The target, a Flavobacteriaceae histidine kinase or possibly one domain of it: MTDLTIFYTDDDEDDLNIFTDAVESIPEKIQLLTYTGGEKLLDAIYNPPPTPHMVFLDLNMPGKNGFDVLSELRNSGENNIPVIIFSTSSEPGIIEKCRFLGANLFITKPILMKDIVKSIQHALAINWKEFVPNSNNFVYKA

The starting design, a minibinder of 66 residues: QFVFTEEELKYIINIAEREYEREQARLRQASSGAAGAVEAIIEALKKLLKLLYRLHRQVRKAKKQQ

Modelled complex:
Amino acid sequence: MTDLTIFYTDDDEDDLNIFTDAVESIPEKIQLLTYTGGEKLLDAIYNPPPTPHMVFLDLNMPGKNGFDVLSELRNSGENNIPVIIFSTSSEPGIIEKCRFLGANLFITKPILMKDIVKSIQHALAINWKEFVPNSNNFVYKA
Amino acid sequence: QFVFTEEELKYIINIAEREYEREQARLRQASSGAAGAVEAIIEALKKLLKLLYRLHRQVRKAKKQQ
């Protein structure tokens, strides 16, 4: 069985730790790597191993924010990696901007550990090769 | 202050999670006059849950150190 590799970038250490705890409760074997900023995430993507199967990306980070990271990644040679936006925002303008910039999924960041687990499991269940974001499937809220 | 056991923290977390779910449901049904009070409770519960998850992690790490 091939281990899945997830990268998660968020400047909030509590959110990183909570996400880590959620991944540890999932029965599938997952290699989780966490980063506190957009520059560190991009450096990791450009300098494998490991190569992520998917990236969870917070929008609100100092310096290189989530929109900057998404835009840069989509204009690079690594433009096929699934990117899941993981944000407290639910503003339609922000959601549409993320879709326009090439995010594959927008998850409204839940508070409850069980809902974080459900959100990760939702992303794990997607066949990214066949997934085409549209107005009906782009946003997941647990 | 006193130290909670891991089992005590799990119990408190379960209560806080259920209360958060109840208040979220209440917000969906709230009249315009009541929505602000429910939103304030929800914000307090969010902060409490983040603290509780952090404490639970600290207790788990302490147990692993034997």

The site on the target had two chemically different parts. One was an acidic, largely helical stretch carrying D14, D15, D21 and E24, with N17 and I18 among them. The other was a nonpolar patch formed by the loop residues I111 and L112 and by M113, which lay in a helix together with the positively charged K114.

The binder met this site with two helices. From its first helix, E17, Y20 and E21 gathered around target L112, with Y20 also touching target I111 and E21 forming a salt bridge to target K114. From its second helix, K46 and L49 lay against target I111, Y53 met target I18 and M113, and K50, R54, R57 and R60 paired with the acidic stretch.

All structures and effects on binding described here were computed, and none was measured. In each round a swap was made in the reference, meaning the best design up to that point, and the variant was compared with it. The starting design was the first reference.

Round 1 made the swap E17D in the binder's first helix, and it was predicted to diminish binding greatly. Glutamate had rested against target L112, and aspartate still did. Aspartate has the same charge but is one methylene shorter, so it offers less nonpolar surface to a leucine and is also less favorable in a helix. Either difference could have mattered, but the contacts alone did not explain so large a loss. The reference kept E17.

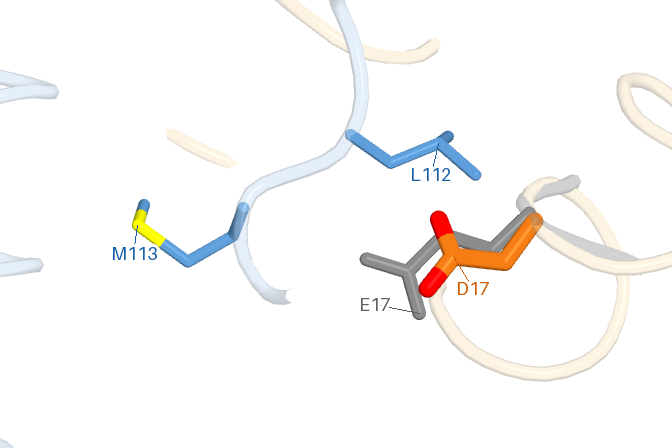
The E17D swap beside target L112 and M113, with the old side chain in gray, the new one in orange and the target's residues in blue. In every panel, a dashed line is a polar contact in that particular model; the text follows the consensus of the predictions, so the two can differ.

In round 2, N14A ranked about level with the reference. Binder position 14, also in the first helix, made no lasting contact with the target as either asparagine or alanine. Alanine generally suits a helix better than asparagine does, but that brought no evident benefit here, and the swap was not carried forward.

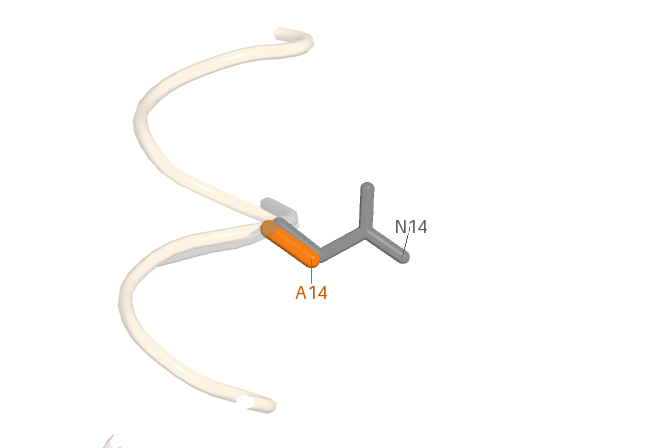
The N14A swap, with no target residue near enough to be drawn.

Round 3 tried K46L in the second helix, giving a variant expected to be a much weaker binder. Lysine had lain against target I111, whereas leucine only grazed it. A leucine might seem the natural partner for an isoleucine, but lysine has a long hydrocarbon stem of its own and can reach farther.

Contacts also shifted elsewhere. Binder K50 lost its salt bridge to target D15, and binder E21 came close to the like charge of target D115, although binder K64 gained a salt bridge to target E24. The loss may therefore have reflected a wider disturbance of the interface as well as poorer local packing. K46 stayed.

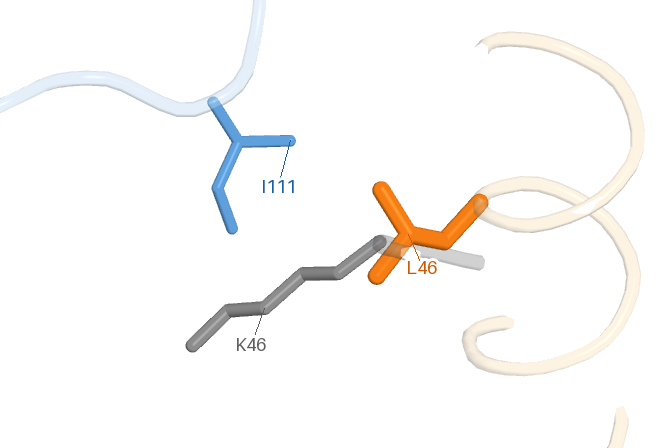
The K46L swap, shown with target I111.

The swap in round 4, I12K, was predicted to leave binding essentially unchanged. Replacing a branched nonpolar side chain with a long charged one is a substantial chemical change, but neither residue at this first-helix position engaged the target steadily. The added positive charge found no partner in the target's acidic stretch, and the reference remained as it was.

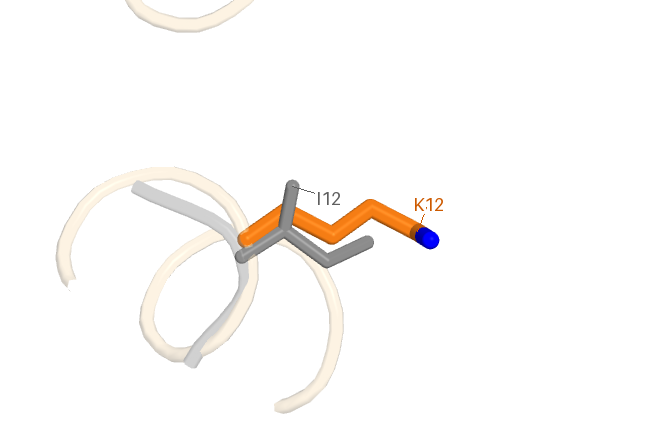
The I12K swap, with no target residue within drawing range.

Round 5 changed the neighboring binder residue with Y11V, and the variant ranked much the same as the reference. Tyrosine had no persistent contact with the target, and valine made none. The aromatic ring at this position appeared to contribute little to the modelled interface, but removing it offered no advantage, so Y11 was retained.

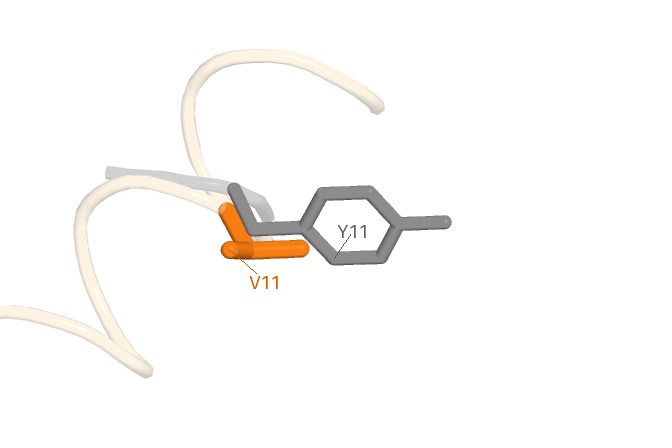
The Y11V swap, with no target residue close enough to appear.

In round 6, R57T in the second helix had no appreciable effect on predicted binding. Arginine had leaned on target N17 and formed a salt bridge with target D21. Threonine kept the contact with N17 and made a hydrogen bond to D21 instead. Elsewhere, binder R54 gained packing against target D14, and binder K64 formed a salt bridge with target E24.

Position 57 thus did not seem to require a positive charge. A neutral hydrogen bond donor, perhaps helped by the new contacts nearby, served about as well. The swap was not adopted.

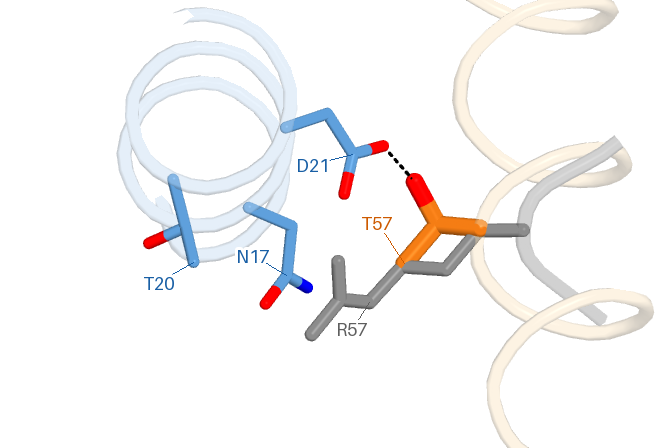
The R57T swap, shown with target N17, T20 and D21.

Round 7 introduced Y53T, also in the second helix, and it ranked far worse. The tyrosine had linked the two parts of the site, nestling against target I18 and M113 and forming a hydrogen bond with the backbone of M113. With threonine, the binder could not be placed reliably on the target, so no new contacts could be described. Threonine also has a hydroxyl, but holds it close to the main chain, and it probably could supply neither the reach nor the broad packing surface of the tyrosine. The reference kept Y53.

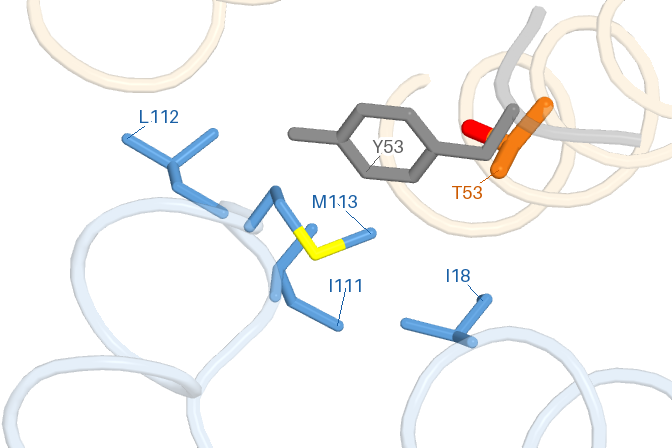
The Y53T swap, shown with target I18, I111, L112 and M113.

With R60N in round 8, the design was expected to be a weaker binder. Farther along the second helix, the arginine had formed salt bridges with target D21 and E24, while asparagine made no sustained contact. Arginine's long side chain ends in a broad positive group that can serve neighboring carboxylates on a helix face. Asparagine is both shorter and neutral, so the loss could have come from reach, charge or both. The swap was set aside.

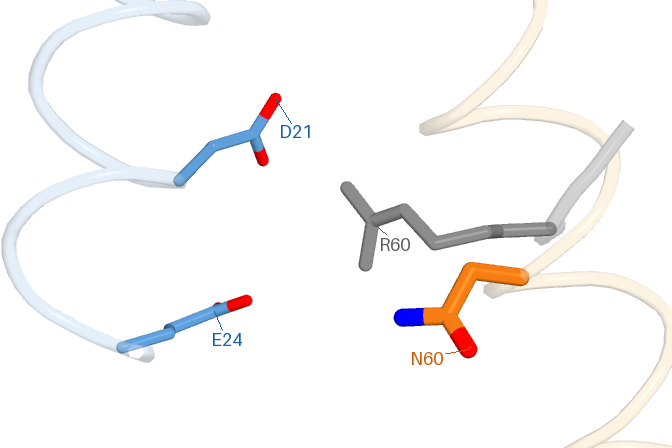
The R60N swap, shown with target D21 and E24.

Round 9 returned to the first helix with E21A, which was predicted to diminish binding. The glutamate had used its whole side chain, laying its stem against target L112 and pairing its carboxylate with target K114. Alanine kept neither interaction. Its good helix-forming tendency apparently did not make up for the missing packing and charge pairing, and E21 remained in the reference.

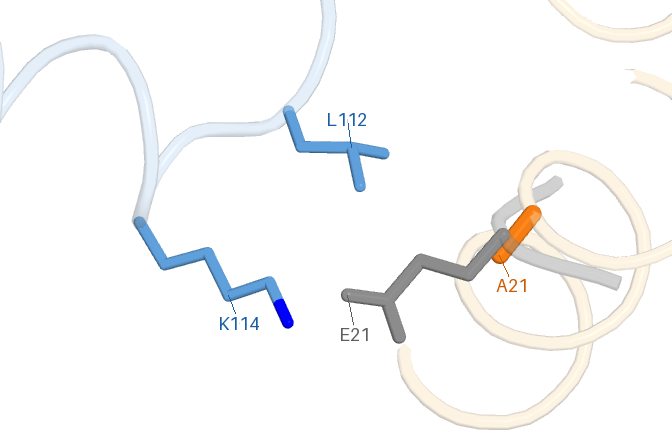
The E21A swap, shown with target L112 and K114.

In round 10, R54Y ranked worse than the reference. The arginine, in the binder's second helix, had made a salt bridge to target D14, and tyrosine found no steady contact to replace it. Although tyrosine is large and can donate a hydrogen bond, it has no positive charge to offer an aspartate. The residue that suited binder position 53 therefore seemed a poor match for the acidic partner of position 54, and the swap was dropped.

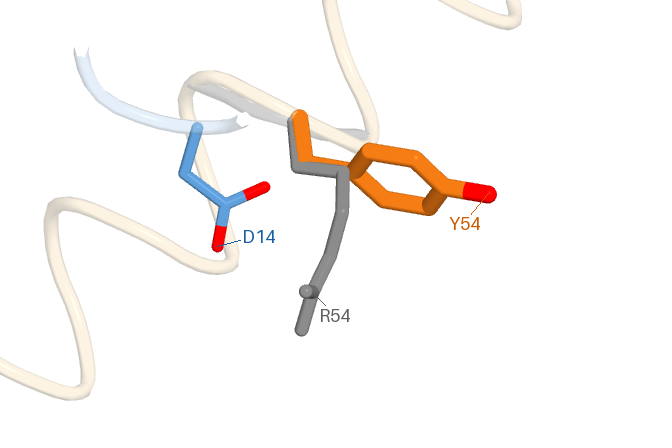
The R54Y swap, shown with target D14.

Round 11 made the swap Y20E in the first helix, and the result was expected to be a far weaker binder. Tyrosine had covered target I111 and L112, but the glutamate variant yielded no trustworthy arrangement of the complex. A likely reason was that a carboxylate pressed against nonpolar side chains must give up contact with water while gaining no polar partner in return. The reference was unchanged.

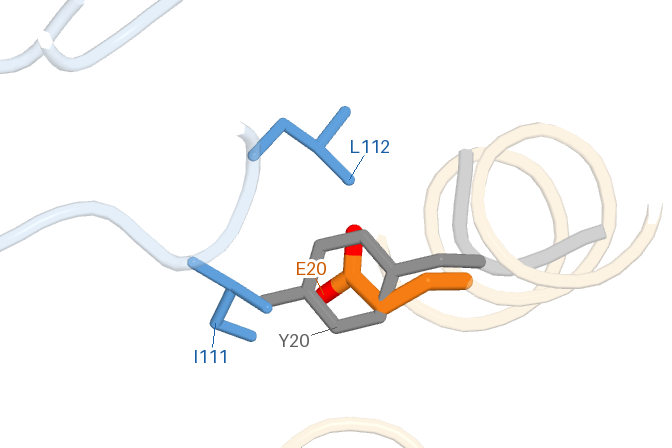
The Y20E swap, shown with target I111 and L112.

The round 12 swap, E17P, ranked far worse. Glutamate had sat against target L112, whereas with proline the binder's position on the target became uncertain. Proline lacks the backbone amide hydrogen used in helical hydrogen bonding, and its ring tends to kink a helix. It may therefore have disturbed the segment presenting binder Y20 and E21, in addition to removing the glutamate side chain. E17 was again retained.

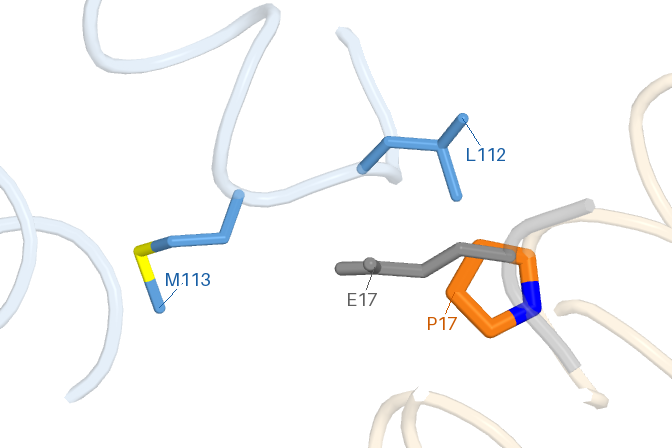
The E17P swap, shown with target L112 and M113.

Round 13 tried Y20V, which was predicted to boost binding. Valine touched the same target residues as tyrosine had, I111 and L112, so the identity of its partners did not explain the gain. One plausible reading was that a compact, wholly nonpolar side chain fitted these aliphatic loop residues more comfortably than a bulky ring with a hydroxyl.

Together with Y20E, the result suggested that position 20 needed nonpolar character but did not need an aromatic ring. The Y20V design became the reference.

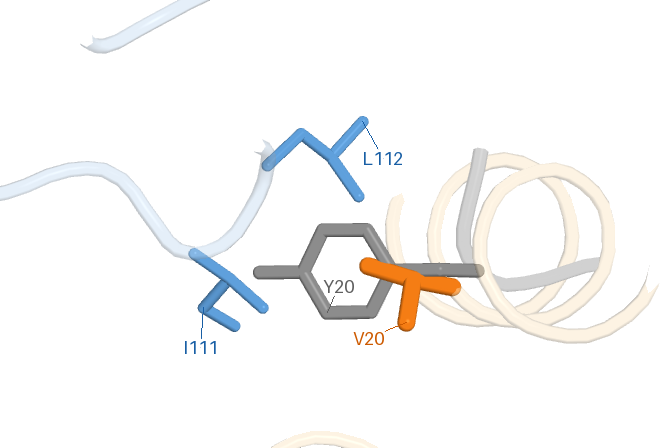
The Y20V swap, shown with target I111 and L112.

In round 14, K64R was added to the Y20V design and ranked about the same. Position 64 lay near the end of the binder's second helix, and in this setting neither lysine nor arginine held a steady contact with the target. The exchange preserved the charge and created no new interaction, and it was not kept.

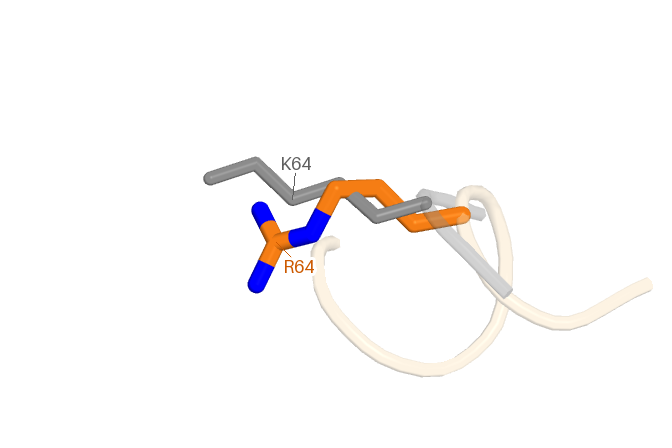
The K64R swap, with no target residue near enough to be shown.

Round 15 introduced R57H, and the variant was expected to be a stronger binder than the Y20V reference. Arginine had touched target N17 and formed a salt bridge with target D21. Histidine lay against both N17 and D21 and made a hydrogen bond to D21. Binder K64 also gained a salt bridge to target E24.

The earlier R57T variant offered a useful comparison, although it had been made before Y20V. It too had the hydrogen bond and the K64 salt bridge, yet it had ranked no better than its reference. The histidine ring's added packing against target D21 was therefore a plausible source of the gain. The reference became Y20V+R57H.

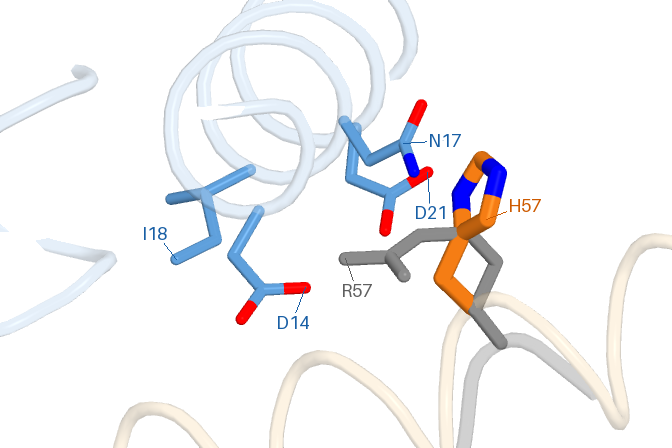
The R57H swap, shown with target D14, N17, I18 and D21.

Round 16 tested K64R in this new reference, and predicted binding was about the same. This time the lysine had a salt bridge to target E24, and arginine preserved it. The same swap had thus been neutral in two different situations, first when neither side chain engaged the target and then when both did. Either positive residue seemed adequate, and K64 stayed.

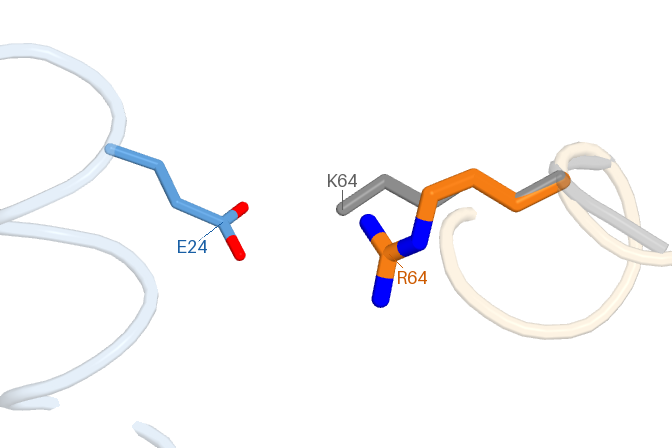
The K64R swap, shown with target E24.

In round 17, E19D ranked roughly even with the reference. Neither acid at this first-helix position was in regular contact with the target. The same shortening had been very costly in the predictions at binder position 17, which touched target L112, so how conservative a swap was evidently depended on where it fell. E19 was retained.

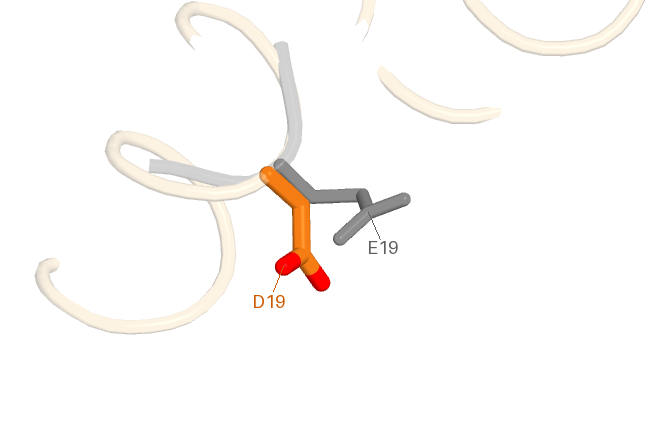
The E19D swap, with no target residue close enough to be drawn.

Round 18 made the swap Y53S, which was predicted to diminish binding severely. In the reference, tyrosine still fitted against target I18 and M113 and hydrogen bonded to the M113 backbone. The serine variant, like the threonine variant before it, gave no dependable model of the bound state. Both results suggested that a hydroxyl on a short side chain could not stand in for tyrosine, although they did not separate the value of the ring's packing from that of the hydrogen bond. The swap was discarded.

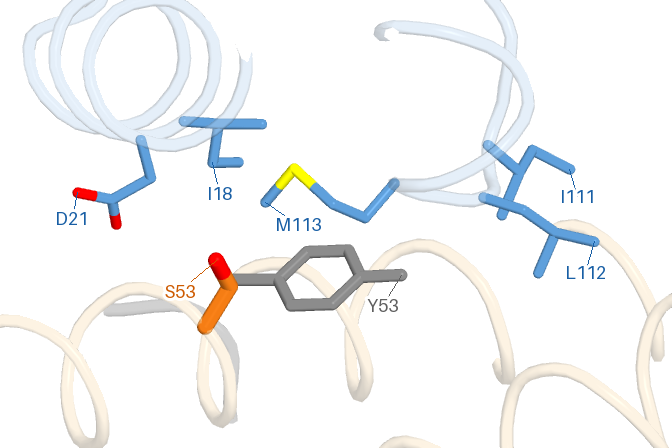
The Y53S variant laid onto the earlier design's pose, shown with target I18, D21, I111, L112 and M113.

The best design overall was Y20V+R57H, which ranked far better than the starting design and had a confidently predicted interface. Its sequence: QFVFTEEELKYIINIAEREVEREQARLRQASSGAAGAVEAIIEALKKLLKLLYRLHHQVRKAKKQQ

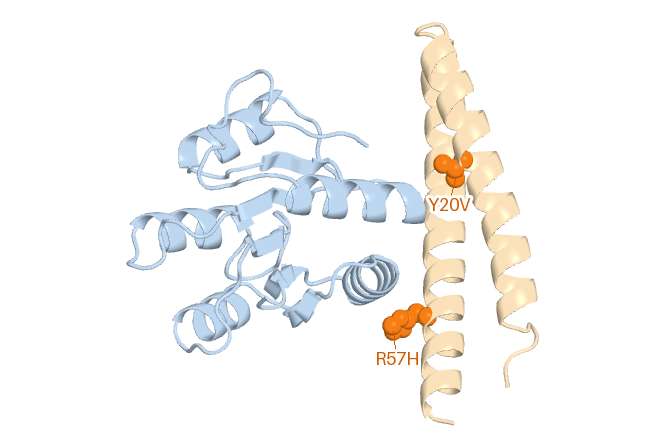
The whole final complex, with the target in pale blue, the binder in pale orange and the side chains changed by Y20V+R57H as orange spheres.

Around the target's nonpolar patch, the predictions favored side chains with suitable shape and reach. Binder Y53 appeared to be an anchor, spanning target I18 and M113 and hydrogen bonding to the backbone. At binder position 20, compact, nonpolar valine was preferred against target I111 and L112. Long charged residues also supplied packing there, with binder K46 against target I111 and binder E17 and E21 against target L112, while E21 also paired with target K114.

Along the acidic stretch, the predictions mostly favored long, positive side chains: binder R54 for target D14, and binder R60 for target D21 and E24. Binder K50 paired with target D12 and D15 in the final model, though it was never swapped, and either lysine or arginine at binder position 64 could meet target E24. Position 57 was the exception, where a histidine that combined packing on target N17 and D21 with a hydrogen bond to D21 ranked better than a salt-bridging arginine.

The predictions disfavored small side chains at binder position 53, an acid at 20, aspartate or proline at 17, leucine at 46, and swaps that removed the salt bridges at 21, 54 or 60. Swaps at positions 11, 12, 14 and 19, which had no steady contact with the target, made little difference. The favored binder kept its tyrosine anchor and those charge pairs, and carried valine at 20 and histidine at 57.